# Antibody substitutions against FAD assembly factor SdhE

The target is SdhE from Alphaproteobacteria: MTETGDTRLKRLRMRSMRRGTKEMDILLMRFSEARLAALSPAELDLYETLLEENDQDLYQWVTGQTPPPPHLADLIGQVRAVSAG

The starting antibody Fv, with each chain numbered sequentially: VH: QVQLVQSGAEVKKPGASVKVSCKAFGYTFTDHSMHWVRQAPGQGLEWVGWINPNAGETKYAQKFQGRVTMTRDTSISTAYMELSRLRSDDTAVYYCARISSVLFGWYLDVWGQGTMVTVSS VL: DIQMTQSPSSVSASVGDRVTIACRASQDISDYLNWYQQRPGKAPQLLIYAADTLESGVPSRFSGSGSGTDFTLTINSLQPEDFATYYCQQQILIEGTFGGGTKLEIK

All structures and outcomes here come from computational predictions of the interface, not from measurements.

## Light I94E

Problem: What happens when glutamate replaces light I94 in CDR-L3 of the starting design, our first reference?

Solution: Computed binding goes down sharply. The isoleucine rests against target A38, and burying a charge beside that methyl group is probably costly, though the candidate cannot be placed reliably.

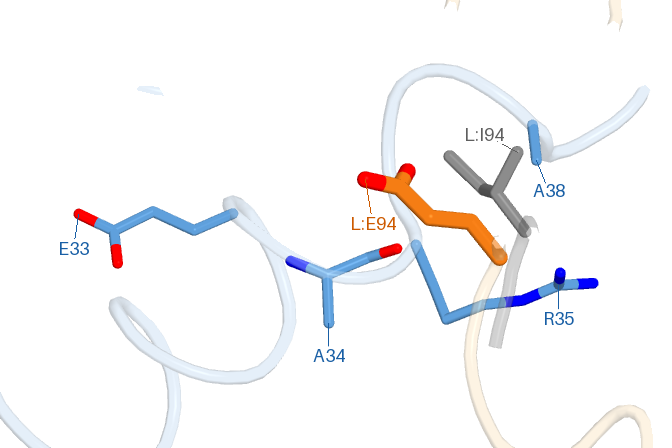
Light I94E overlaid on the reference pose near target A34 and A38, with the old side chain gray, the new orange and target residues blue. Here and below, any dashes link polar atoms that lie close in one sampled model; the description keeps to bonds found in a majority of the models.

## Heavy A55S and W106H

Problem: How do serine at heavy 55 in CDR-H2 and histidine at heavy 106 in CDR-H3 fare together?

Solution: Computed binding goes down. Heavy A55 only grazes the target, whereas heavy W106 contacts target R35, L39 and Q78 and hydrogen-bonds to E43. A smaller ring may cover less surface, but the pose is uncertain and neither substitution is isolated.

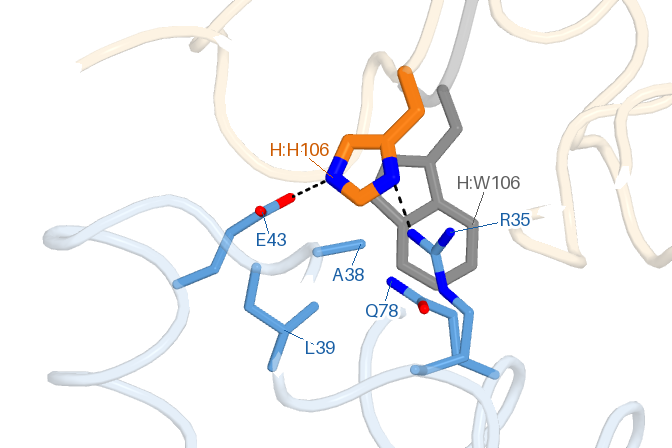
Heavy W106H beside target R35, L39, E43 and Q78.

## Light Y32G

Problem: What follows from removing the light Y32 side chain in CDR-L1?

Solution: Computed binding falls steeply. The tyrosine lies against target Q78 and hydrogen-bonds to it. No dependable pose emerges, but glycine has neither ring nor hydroxyl to offer.

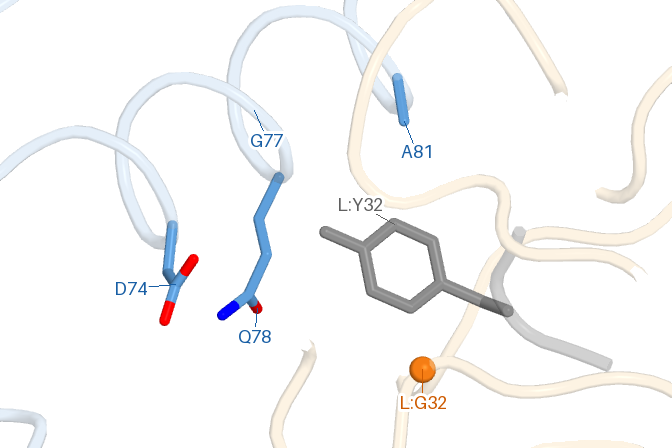
Light Y32G near target G77, Q78 and A81.

## Heavy L103K and W106H

Problem: What if heavy W106H comes with lysine at heavy 103, also in CDR-H3?

Solution: Computed binding goes far down. Heavy L103 normally touches target A42 and E43, so two contacting side chains change together. The loss exceeds that of the earlier W106H pair, suggesting a cost from lysine, although the new contacts are unresolved.

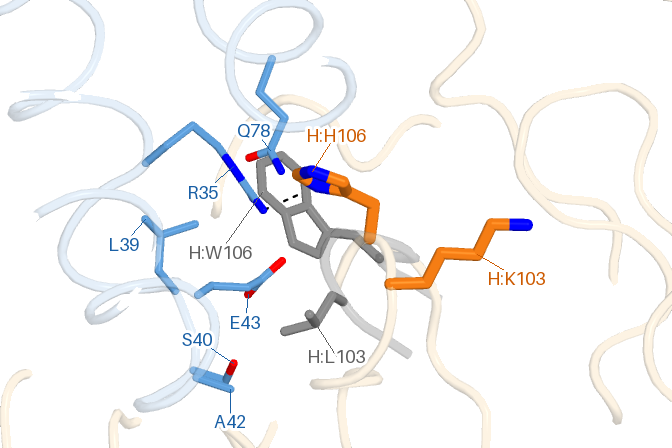
Heavy L103K and W106H near target R35, A42 and E43.

## Heavy F104H and light Q91R

Problem: What do histidine at heavy 104 in CDR-H3 and arginine at light 91 in CDR-L3 do?

Solution: They lower computed binding. Heavy F104 nestles among target E43, L46, L75 and Q78, while light Q91 just brushes target R35. Polar histidine may suit those leucines poorly, but the pose is unreliable and arginine could share responsibility.

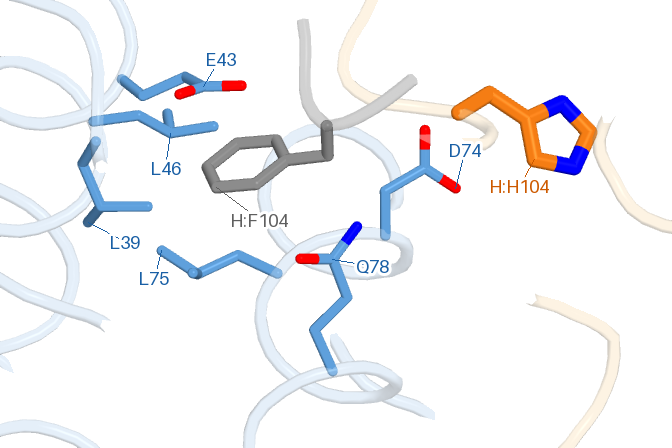
Heavy F104H overlaid on the reference pose among target E43, L46, L75 and Q78.

## Heavy L103R and light Y32F

Problem: How does arginine at heavy 103 combine with phenylalanine at light 32?

Solution: Computed binding declines. The pair removes the leucine touching target A42 and E43 and the hydroxyl that likely bonds to target Q78. With no trustworthy pose, their separate effects remain unclear.

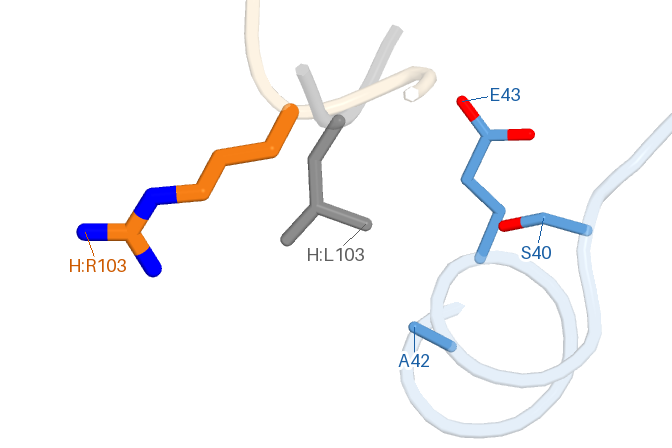
Heavy L103R overlaid on the reference pose near target S40, A42 and E43.

## Light I92L

Problem: Does exchanging isoleucine for its isomer leucine in CDR-L3 matter?

Solution: Computed binding goes up sharply, and this candidate becomes the reference. Both residues touch target A81 and V82 and hydrogen-bond through their backbone to R35. Elsewhere, heavy W106 trades target Q78 for A38, and light L93 loses its backbone bond to target R35. Leucine's branching may fit better, but the contacts do not explain so large a gain.

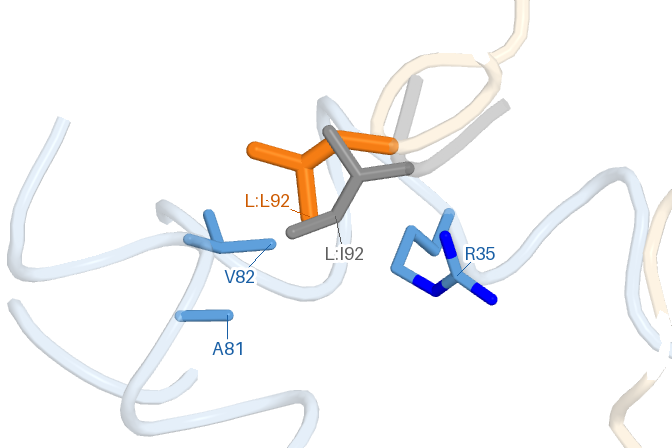
Light I92L beside target R35, A81 and V82.

## Heavy L103R and G105R

Problem: What comes of placing two arginines in CDR-H3?

Solution: Computed binding goes up, and both join the reference. Heavy 103 moves from target A42 and E43 to D74, with which heavy R105 forms a salt bridge; the glycine only skimmed target E43. Heavy S101 gains a hydrogen bond to target E43 as heavy F104 and W106 lose theirs, and the F104 backbone bonds to target R35. Charge complementarity plausibly helps, though the credit belongs to the pair.

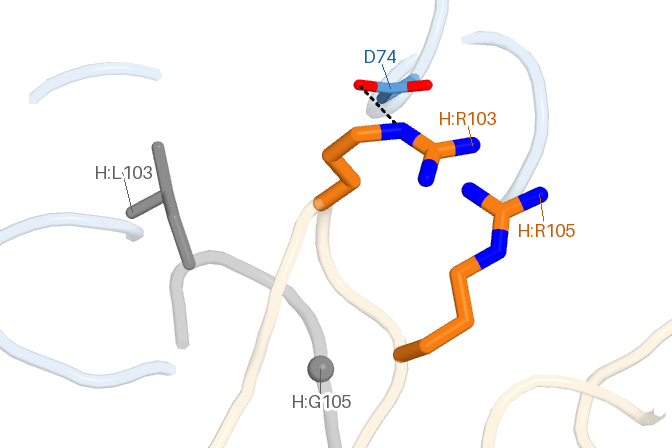
Heavy L103R and G105R near target D74, with the old binder overlaid on the new pose.

## Light L93E and I94L

Problem: How does CDR-L3 respond to glutamate at 93 and leucine at 94?

Solution: Computed binding drops heavily. In the reference, light L93 touches target A34, while light I94 contacts target A34, R35 and A38 and shares a backbone hydrogen bond with A34. The pose shifts, and neither replacement holds a steady contact. Charge, shape or both may be responsible.

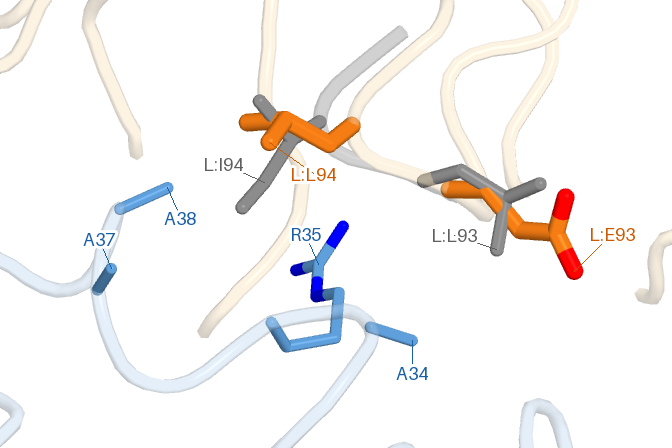
Light L93E and I94L near target A34, R35 and A38.

## Heavy I99H and light D28F

Problem: What about histidine at heavy 99 in CDR-H3 with phenylalanine at light 28 in CDR-L1?

Solution: Computed binding rises, making this the reference. Light D28 hardly reached target A81, whereas phenylalanine lies against target A84. Heavy 99, previously without a stable contact, now grazes target A38. Added nonpolar contact may help, but neither substitution is tested alone.

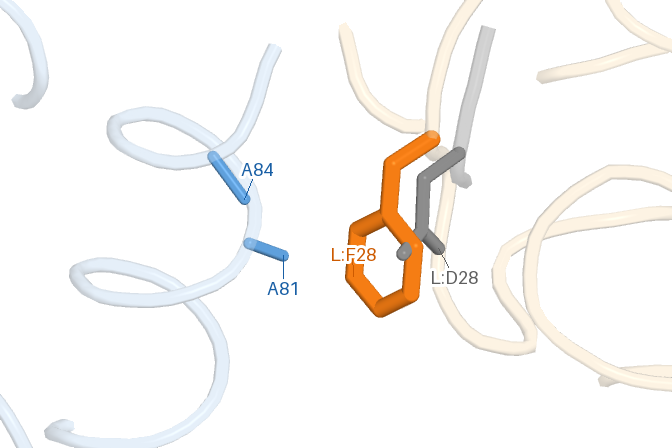
Light D28F beside target A81 and A84.

## Light Q91L

Problem: What changes when leucine replaces the polar light Q91?

Solution: Computed binding holds about level, so the reference keeps glutamine. Either residue hydrogen-bonds to target R35 through its backbone, which probably explains the tolerance.

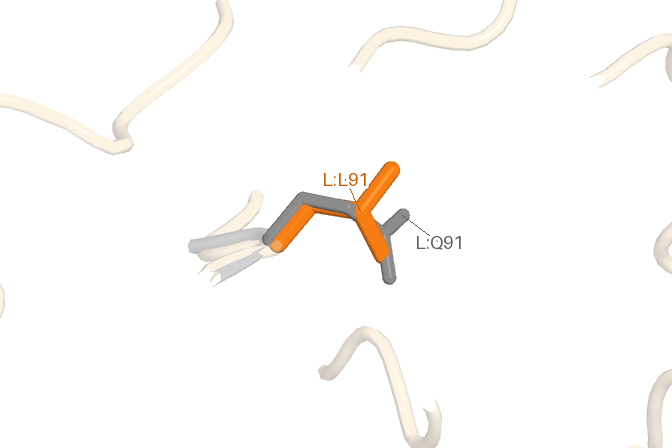
Light Q91L, with no target residue near enough to draw.

## Heavy R103E

Problem: What does reversing the charge at heavy 103 do?

Solution: It sends computed binding far down. Arginine lay against target D74, but glutamate finds no lasting partner, plausibly because the two acids repel. The pose shifts, also separating heavy F104 from target D74, light F28 from target A84 and light Y32 from target R35.

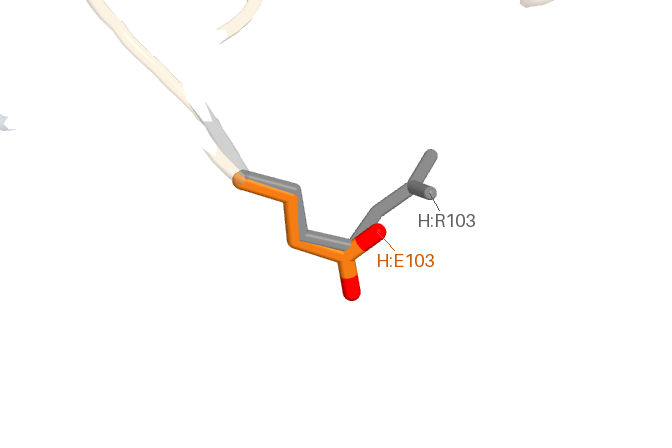
Heavy R103E, with the old binder overlaid on the new pose and no target residue near enough to draw.

## Heavy S101R and light Y32R

Problem: How do arginines fare at heavy 101 in CDR-H3 and at light 32?

Solution: Computed binding goes down sharply. They replace the serine bonded to target E43 and the ring spanning target R35, Q78 and A81. Crowding, or repulsion from R35, is possible, but the candidate's placement is too uncertain to tell.

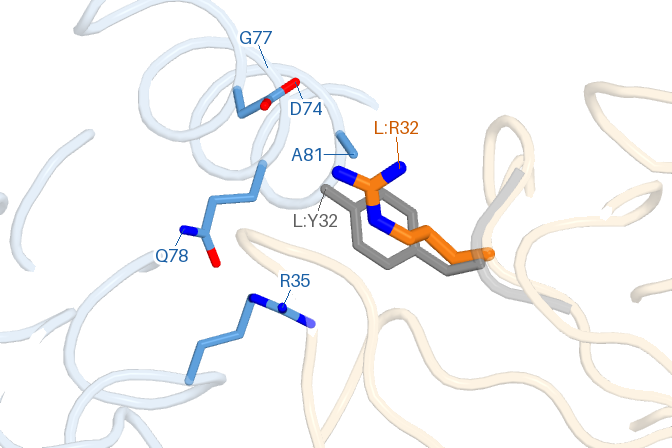
Light Y32R overlaid on the reference pose near target R35, Q78 and A81.

## Heavy W106V and light Y32H

Problem: What if these two aromatic residues become valine and histidine?

Solution: A large fall in computed binding follows. Tryptophan covered target R35, A38 and L39, while valine scarcely reaches R35. Histidine keeps target Q78 but loses R35 and A81. Contacts rearrange elsewhere, apparently without making up for the smaller side chains.

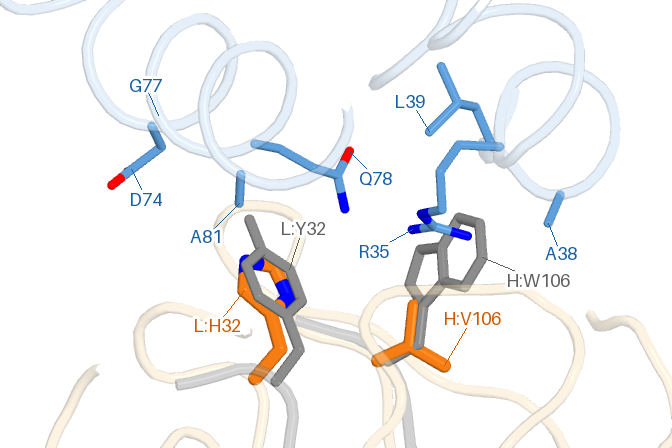
Heavy W106V and light Y32H near target R35, A38, L39, Q78 and A81.

## Heavy S101N

Problem: How does asparagine, another polar residue, compare with heavy S101?

Solution: Computed binding goes down steeply. Asparagine touches target E43 without making serine's hydrogen bond, even as heavy E57 gains contact with target A37. The longer side chain probably misplaces its donor group.

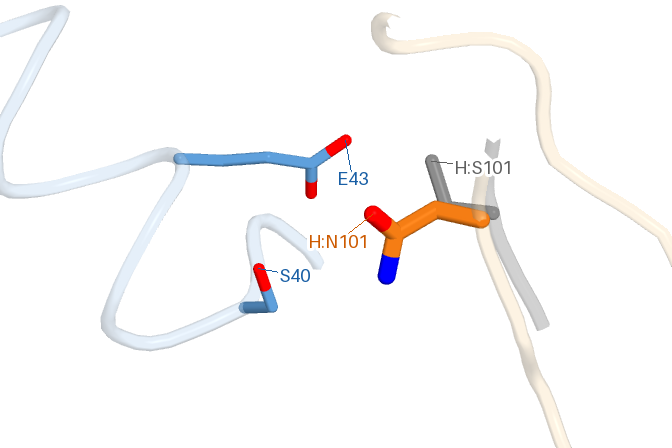
Heavy S101N beside target S40 and E43.

## Heavy S101M

Problem: What does flexible, nonpolar methionine do at heavy 101?

Solution: Computed binding ends far below the reference. Methionine rests against target S40, and the hydrogen bond to target E43 disappears, again suggesting that a small hydroxyl suits this position.

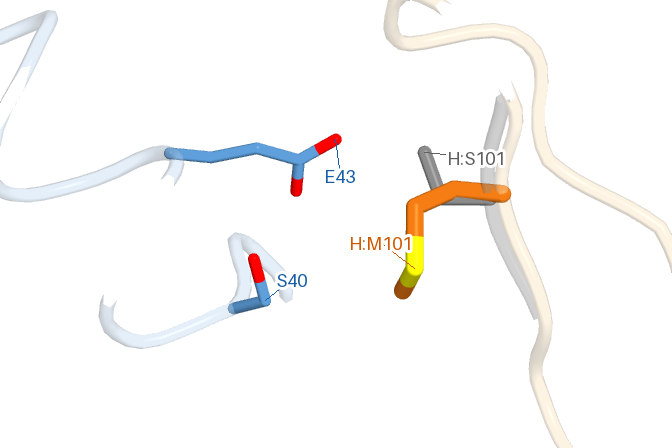
Heavy S101M beside target S40 and E43.

## What the predictions favor

The best design carries heavy I99H, L103R and G105R with light D28F and I92L. Its computed binding is far above the start, and its interface is predicted with confidence.

Its sequence is: VH: QVQLVQSGAEVKKPGASVKVSCKAFGYTFTDHSMHWVRQAPGQGLEWVGWINPNAGETKYAQKFQGRVTMTRDTSISTAYMELSRLRSDDTAVYYCARHSSVRFRWYLDVWGQGTMVTVSS VL: DIQMTQSPSSVSASVGDRVTIACRASQFISDYLNWYQQRPGKAPQLLIYAADTLESGVPSRFSGSGSGTDFTLTINSLQPEDFATYYCQQQLLIEGTFGGGTKLEIK

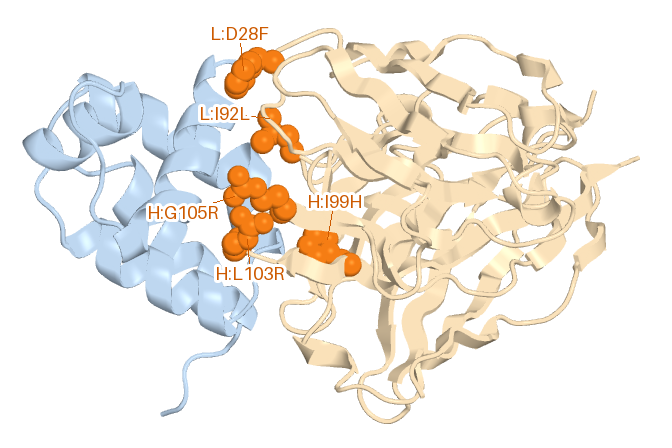
The final complex, with the target pale blue, the binder pale orange and side chains that differ from the start as orange spheres.

The predictions favor large aromatics against SdhE: heavy F104 among target L39, L46 and L75, heavy W106 over target R35 and A38, and light Y32 across target R35, Q78 and A81. Aliphatic shape matters too, with light L92 at target A81 and V82 and light I94 at target A34 and A38. Light F28, favored together with heavy H99, extends the contact to target A84.

The preferred polar contacts are serine at heavy 101 for target E43 and paired arginines at heavy 103 and 105 for target D74. Heavy W50 and N52 meet target A37, and heavy E57 pairs with target R13, though no candidate varies them.

The predictions argue against glutamate at light 94 or heavy 103, longer side chains at heavy 101 and removing the light Y32 ring. Paired substitutions also caution against shrinking heavy F104 or W106.